Scientist: The target is the outer membrane lipoprotein Blc from Paraburkholderia.

Target sequence: MELDQYLGRWYELARYDNRFERGCEGVTAEYSRRDDGYIGVKNTCRVGSPDGAARESLGRAKVVPDSGGAKLKVSFWGPFFVGDYWVLDHADDYSWSIVGEPSGRFLWILTRVARPSDSLTETLYKRVAALGYDTSLLRRTAQPG

Starting minibinder: DREMYQAIVERLERALREADPADTELRDVIREAIEVAKRRRDGQTSNPRLSGMYLAMLFMEVRRLRAR

Backbone model:
Amino acid sequence: MELDQYLGRWYELARYDNRFERGCEGVTAEYSRRDDGYIGVKNTCRVGSPDGAARESLGRAKVVPDSGGAKLKVSFWGPFFVGDYWVLDHADDYSWSIVGEPSGRFLWILTRVARPSDSLTETLYKRVAALGYDTSLLRRTAQPG
Amino acid sequence: DREMYQAIVERLERALREADPADTELRDVIREAIEVAKRRRDGQTSNPRLSGMYLAMLFMEVRRLRAR
Repeated sequence: MELDQYLGRWYELARYDNRFERGCEGVTAEYSRRDDGYIGVKNTCRVGSPDGAARESLGRAKVVPDSGGAKLKVSFWGPFFVGDYWVLDHADDYSWSIVGEPSGRFLWILTRVARPSDSLTETLYKRVAALGYDTSLLRRTAQPG
Repeated sequence: DREMYQAIVERLERALREADPADTELRDVIREAIEVAKRRRDGQTSNPRLSGMYLAMLFMEVRRLRAR
């Protein structure tokens, strides 16, 4: 995986629901290079609707050595990079990504466009199933038009 | 890293002492984060509620509640 091609904005197409995103729509994740060498993380939740009030969370990430660039560690508090972030699959052109972590409790489908086609959505659900995840647990995230 | 999780526990215990006694929501999240951090320090990672990502998200929630 090429980190520079992974940077930028991602829209959340679907997620395994979790308490931290309860009520969130219009969810985006933005990744950038920081001048201290870490990856900057900005997660945005739109409360109640895709046009709701923005709630932002800032963090940092670093690449796990010898992971082919596909595993990151994330921190939302100080120097404590406890969050495993695994890019399980991605498009060759980086138009979509499937993200998980070791416990299987967290799963995200990310896309570069806010509202991908139904055909692409169906393909991504099939890829999630092929990875061994239960797609009936996925919740679609509403995004602005 | 056992030392990292111990440092996390110590910082969270300080945050709990400093939290407004009336802010039960914040205090409950801090207590949960302490429990998760202690169990990860002790090598107990098989439960999904003990995942590193779960702990990272608890930290995010603590920061949000403190900032409101």

Colleague: All structures and binding effects here are inferred by computation, not observed.

Scientist: The first step is D28E, in the binder's second helix, where Asp28 has no lasting contact with the target. What happens?

Colleague: Predicted binding is essentially unchanged, so the starting design remains the baseline. Glu28 keeps the charge and also stays clear of the target.

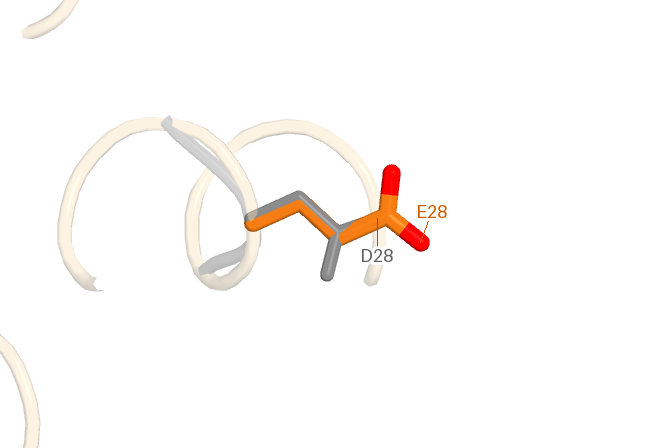
Close-up of D28E, with no target residue near enough to draw; close-ups show old side chains in gray, new ones in orange and target residues in blue. The close-ups each come from a single predicted structure, whose polar contacts are dashed; only those that persist from model to model count as bonds in the text.

Scientist: What about M53I? Met53, in the third helix, rests against the target's Gly83, Tyr85, Glu101 and Phe106.

Colleague: It comes out behind in the prediction and is dropped. Ile53 keeps those contacts except Tyr85. A shorter, branched side chain probably fits less well than flexible methionine.

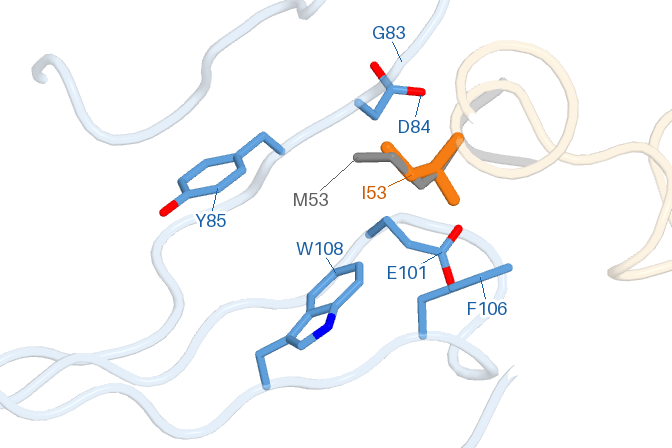
M53I beside the target's Gly83, Tyr85, Glu101 and Phe106.

Scientist: And L58Q? The binder's Leu58, in the same helix, lies against the target's Phe20.

Colleague: That is predicted to be severely damaging, and it is discarded. No reliable binding arrangement emerges. A polar amide is likely a poor substitute for leucine against an aromatic ring.

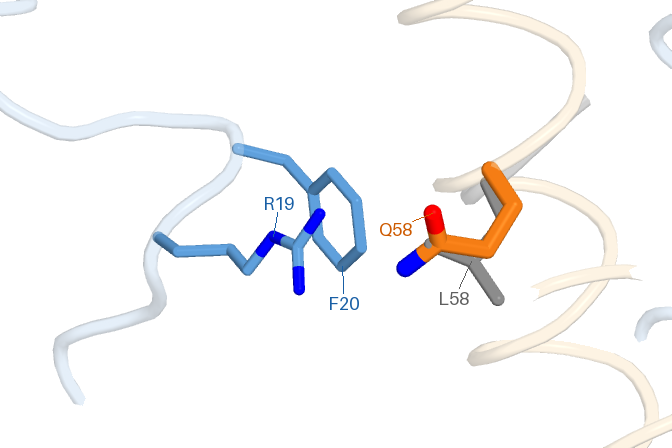
L58Q overlaid on the baseline pose, with the target's Arg19 and Phe20.

Scientist: Next come Y5W, R11H, E32L and A56S together. In the first helix, Tyr5 touches the target's Val82, and Arg11 its Trp77 and Phe80. Glu32 forms a salt bridge with target Arg19, while Ala56 grazes Val74, Phe76, Val82 and Gly83.

Colleague: Predicted binding is much weaker, so the baseline stands. Trp5, His11 and Ser56 keep the same partners, but Leu32 only brushes Arg19. The binder's Met4 also leaves Phe80 and Val82. Losing the salt bridge may contribute, though no mutation is isolated.

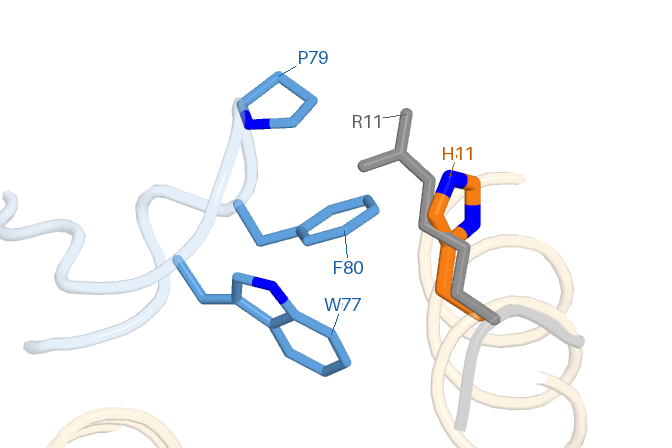
R11H with the target's Trp77, Pro79 and Phe80.

Scientist: How does R64P fare? Arg64, late in the third helix, sits against the target's Arg55, positive charge beside positive charge.

Colleague: The predicted effect is strongly negative, and it is not kept. The model cannot place the binder with confidence. Proline lacks a backbone amide hydrogen and probably disrupts the helix, outweighing any relief from repulsion.

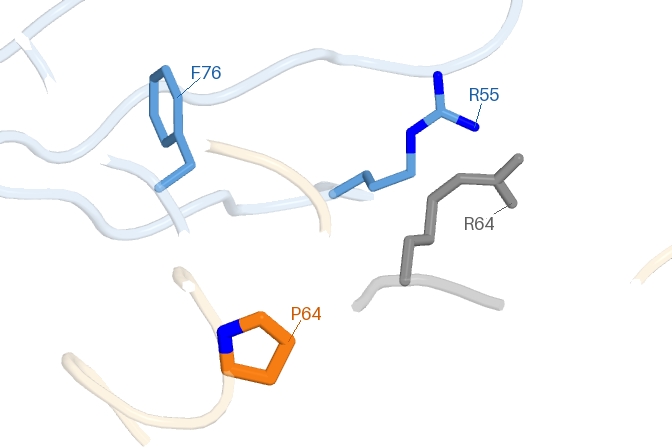
R64P overlaid on the baseline pose, near the target's Arg55 and Phe76.

Scientist: Now I8V, P48D, L58Q and E61Y. Ile8 touches the target's Phe80, and Pro48, in a loop, its Arg105. The binder's Leu58 and Glu61 meet target Phe20, and Glu61 also forms a salt bridge with Arg19.

Colleague: This set is far inferior by the score and is rejected. Again there is no trustworthy pose. L58Q does that alone, so we learn little about its companions.

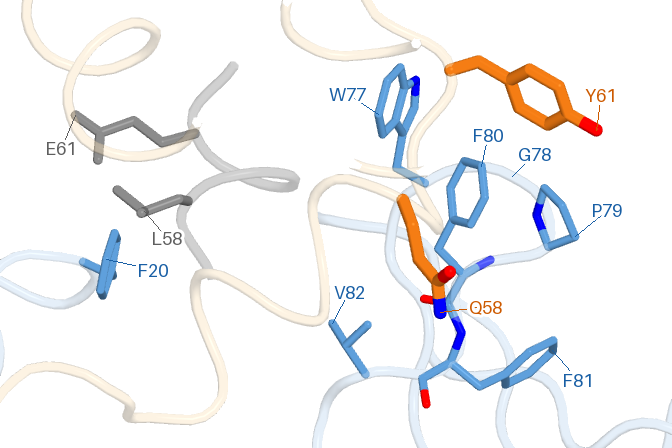
E61Y and L58Q overlaid on the baseline pose, with target residues including Phe20, Trp77 and Phe80.

Scientist: Take M4A, A7M, L12F and F59M. Met4 contacts the target's Phe80 and Val82, Ala7 skims Phe80, Leu12 meets Trp77, and Phe59, in the third helix, rests on Trp77 and Val82.

Colleague: They come out far behind in the prediction, leaving the baseline alone. Phe12 still meets Trp77 and Met59 adds Phe80, but neither Ala4 nor Met7 holds a steady contact. Losing Met4's nonpolar surface is a plausible cause, though unproven.

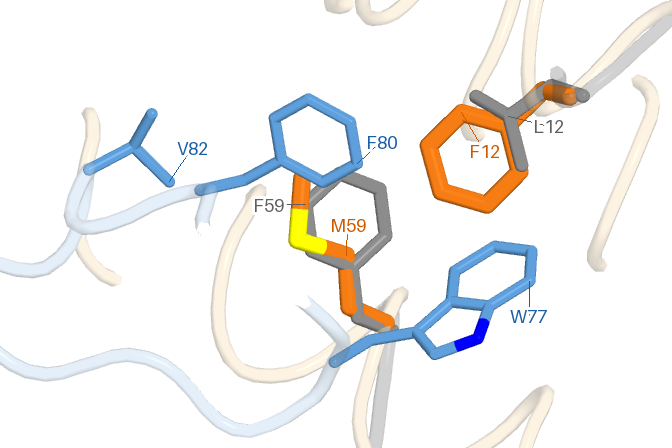
F59M and L12F with the target's Trp77, Phe80 and Val82.

Scientist: What if Phe59, on the target's Trp77 and Val82, changes alone, as F59L?

Colleague: Predicted binding is stronger, and this becomes the baseline. Leu59 keeps Trp77 and trades Val82 for Phe80. Elsewhere, the binder's Met53 gains Trp108, Met60 gains Phe20 and Val62 gains Trp77. A smaller hydrophobic residue may let the whole helix settle closer.

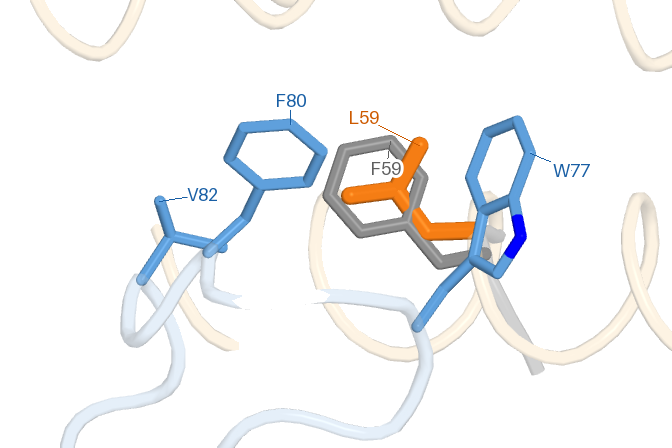
F59L with the target's Trp77, Phe80 and Val82.

Scientist: Then P48Y? In this baseline, Pro48 only brushes the target's Ser103 and Arg105.

Colleague: By the score it is greatly inferior, so it is left out. Tyr48 reaches Arg105 and Phe106, but the contacts of Leu59 with Phe80, Met60 with Phe20 and Val62 with Trp77 disappear. Those changes don't clearly explain so large a drop.

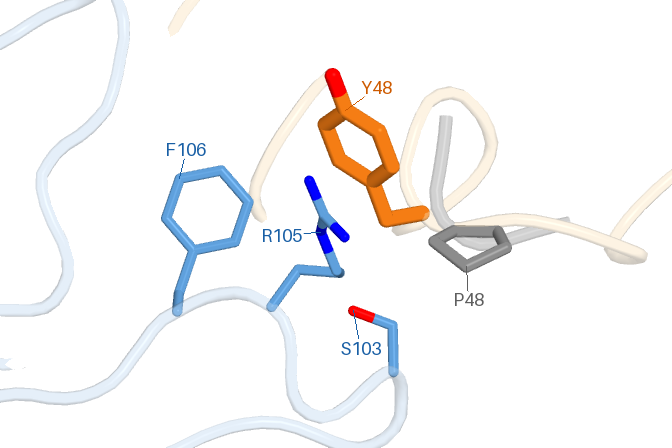
P48Y beside the target's Ser103, Arg105 and Phe106.

Scientist: And A7E, where the binder's Ala7 just reaches the target's Phe80?

Colleague: It is predicted to be tolerated, with no gain, so the baseline holds. Glu7 lies against Phe80, while Leu59 loses that ring and Val62 loses Trp77. The changes may offset each other.

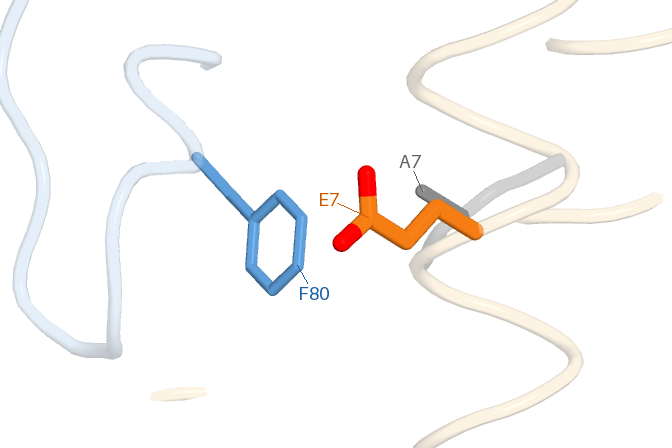
A7E beside the target's Phe80.

Scientist: Now A7E, A15E, P48Y and R63K together. Ala7 and Pro48 have the light contacts just described, and Ala15 has no steady one. Arg63 touches the target's Trp77 and hydrogen-bonds to the backbone of its Leu58 and Phe76.

Colleague: The combination comes out ahead in the prediction, and all four enter the baseline. Glu7 meets Phe80, Glu15 grazes Trp77 and Tyr48 rests on Arg105. Lys63 keeps the backbone bonds but leaves Trp77. The contacts don't explain the gain. Since A7E alone is neutral and P48Y alone very unfavorable, context evidently matters, and no single mutation earns the credit.

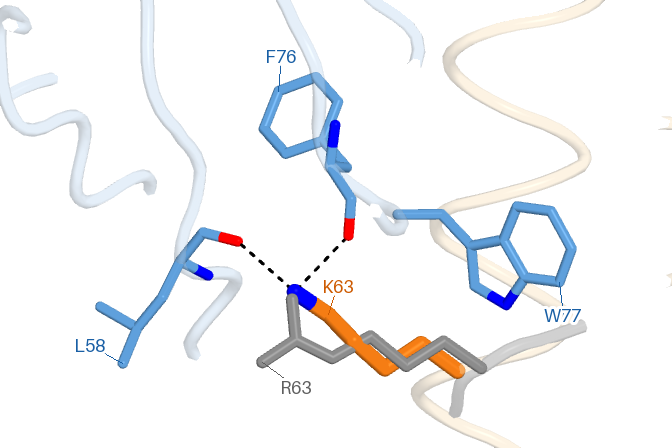
R63K with the target's Leu58, Phe76 and Trp77.

Scientist: What does L59M do? Leu59 now touches just the target's Trp77.

Colleague: Predicted binding stays level, and leucine remains. Met59 touches Trp77 and Phe80, and the binder's Glu15 and Val62 close in on Trp77. Either aliphatic side chain seems to suit this aromatic patch.

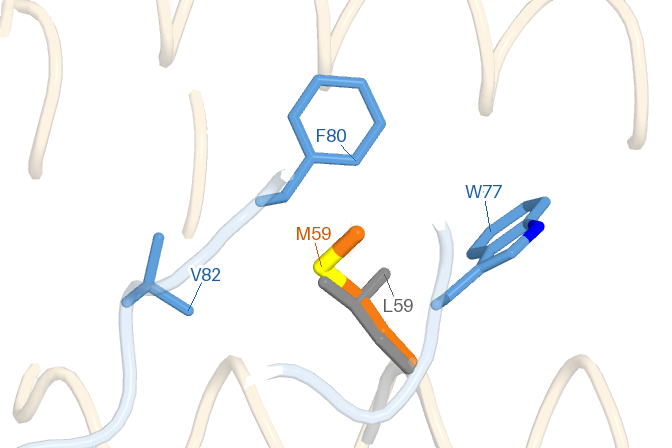
L59M with the target's Trp77, Phe80 and Val82.

Scientist: Consider M4I, Y48L, A56Y and M57H. Met4 contacts the target's Phe80 and Val82, and Tyr48 its Arg105. Ala56 skims the surface around Val74 and Phe76, while Met57 meets Phe20, Phe106 and Trp108.

Colleague: Together they are predicted to be very damaging, and none is kept. Ile4 loses Val82, Leu48 moves to Ser103, and Tyr56 presses against Val74, Ser75, Phe76 and Gly83. His57 keeps its aromatic partners but is more polar. Crowding at 56 or polarity at 57 could be responsible.

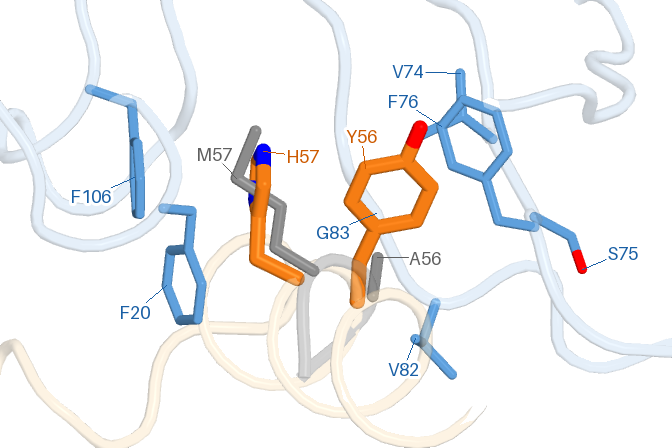
A56Y and M57H among target residues including Phe20, Val74, Phe76 and Phe106.

Scientist: How about Y48D, M53F, L58M and V62M? Tyr48 rests on the target's Arg105, and Met53 on Gly83, Phe106 and Trp108. The binder's Leu58 meets Phe20, and Val62 brushes Trp77.

Colleague: The predicted effect is neutral, so the baseline is unchanged. Asp48 forms a salt bridge with Arg105, Phe53 adds Glu101, Met58 adds Arg19, and Met62 lies against Trp77, while Met57 loses Phe106. Keeping 53, 58 and 62 hydrophobic probably helps, though individual gains and losses could cancel.

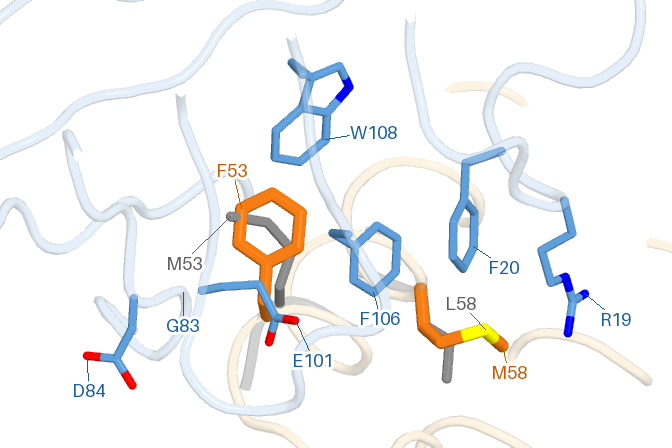
M53F and L58M with target residues including Arg19, Phe20, Phe106 and Trp108.

Scientist: And K63I? Lys63 hydrogen-bonds to the backbone of the target's Leu58 and Phe76.

Colleague: It ties in the prediction, and lysine stays. Ile63 cannot make those bonds, but it meets Trp77, as the binder's Ile8 now does. Nonpolar contact may compensate for the lost bonds.

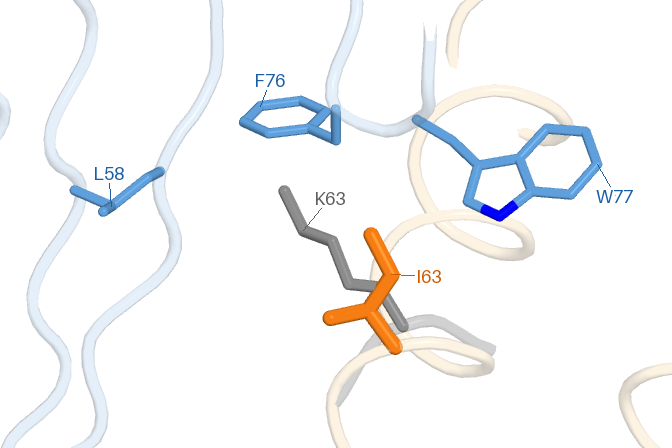
K63I with the target's Leu58, Phe76 and Trp77.

Scientist: Next are R11K, L12M, L55F and L58F. Arg11 touches the target's Trp77 and Phe80, and Leu12 its Trp77. The binder's Leu55 meets Val82, and its Leu58 meets Phe20.

Colleague: Predicted binding is far weaker, and the set is discarded. The binder shifts on the target, Lys11 loses Phe80, and Met53 leaves Gly83. Met12 and Phe55 keep their partners, and Phe58 adds Arg19. The new rings may be too bulky, but their effects aren't separated from the rest.

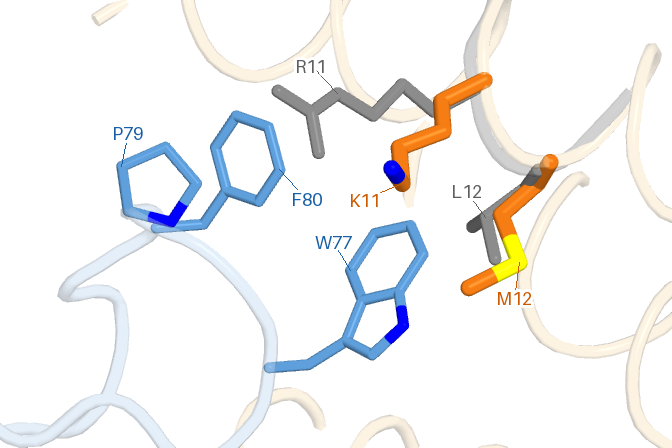
R11K and L12M with the target's Trp77, Pro79 and Phe80.

Scientist: What of M4F, I8T, M53E and E61Y? Met4 and Ile8 touch the target's Phe80, and Met4 also Val82. Met53 meets Gly83, Phe106 and Trp108, and Glu61 lies against Phe20.

Colleague: The predicted effect is heavily negative, so the baseline stands. No dependable complex is modelled. Glu53 would bring negative charge among aromatic rings and near the target's Asp84 and Glu101, and Thr8 would add polarity beside Phe80. Both are suspects, but neither is tested alone.

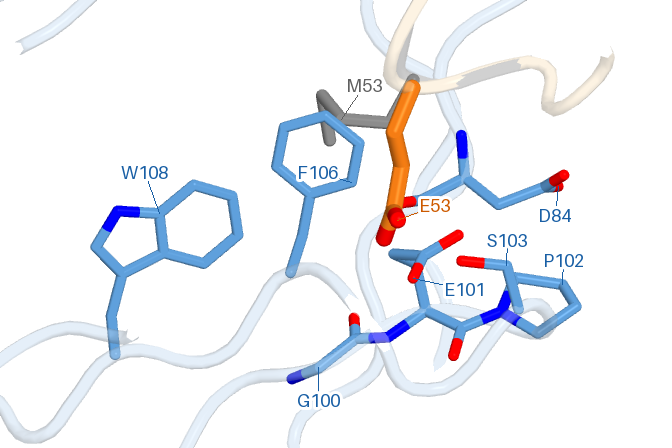
M53E overlaid on the baseline pose, near the target's Asp84, Glu101, Phe106 and Trp108.

Scientist: And E61K by itself, with Glu61 against the target's Phe20?

Colleague: It is about equal by the score, and glutamate stays. Lys61 leaves Phe20 and sits near the like-charged Arg19. Glu61 has no salt bridge to lose in this baseline, which may explain the indifference.

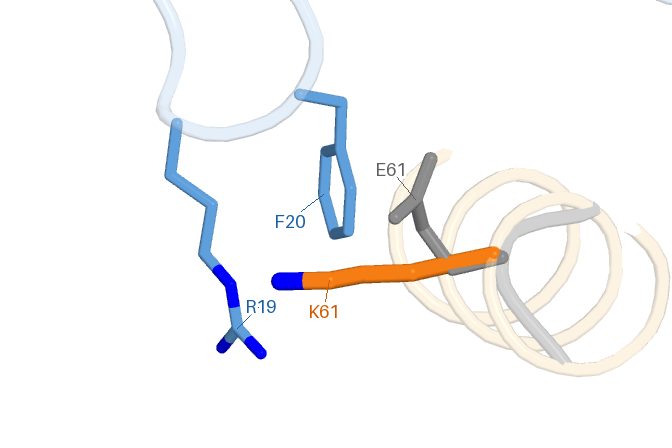
E61K beside the target's Arg19 and Phe20.

Scientist: Which design is best overall?

Colleague: The one carrying F59L plus A7E, A15E, P48Y and R63K. It comes out far ahead of the start in the prediction, with a confidently modelled interface.

Final sequence: DREMYQEIVERLERELREADPADTELRDVIREAIEVAKRRRDGQTSNYRLSGMYLAMLLMEVKRLRAR

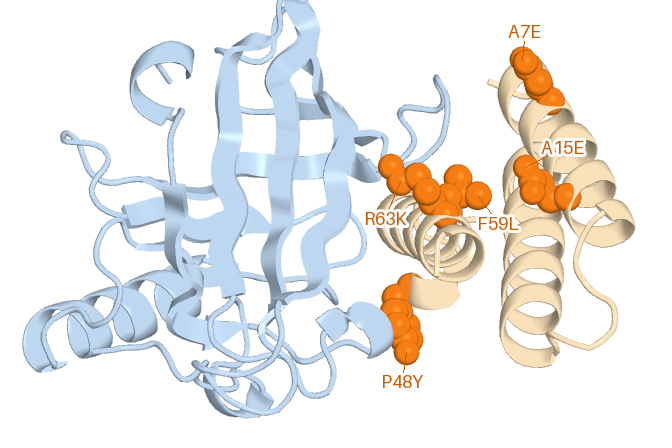
The final complex, with the target pale blue, the binder pale orange and side chains that differ from the start as orange spheres.

Scientist: So what does this target want from a binder?

Colleague: The predictions favor hydrophobic cover for its aromatic patches. On the third helix, Met53, Tyr54, Met57 and Leu58 cover the target's Phe20, Phe106 and Trp108. Methionine is preferred to isoleucine at 53, and 58 should stay nonpolar. Phenylalanine at 53 and methionine at 58 are tolerated in combination.

The target's Trp77, Phe80 and Val82 are covered by the binder's Met4, Tyr5, Ile8, Arg11, Leu12, Leu55 and Leu59. At 59, leucine is favored over phenylalanine, and methionine matches leucine. Met60 covers the target's Phe76.

Among polar contacts, the final model retains the bonds from Glu32 and Tyr54 to target Arg19, though neither is tested alone. Position 61 accepts either charge, 63 takes lysine or isoleucine, and tyrosine at 48 depends on context.

The predictions argue against glutamine at 58 and proline at 64. Less certainly, since the evidence comes from combinations, they discourage shrinking Met4, adding bulk at 55, 56 or 58, and placing polar residues at 8, 53 or 57.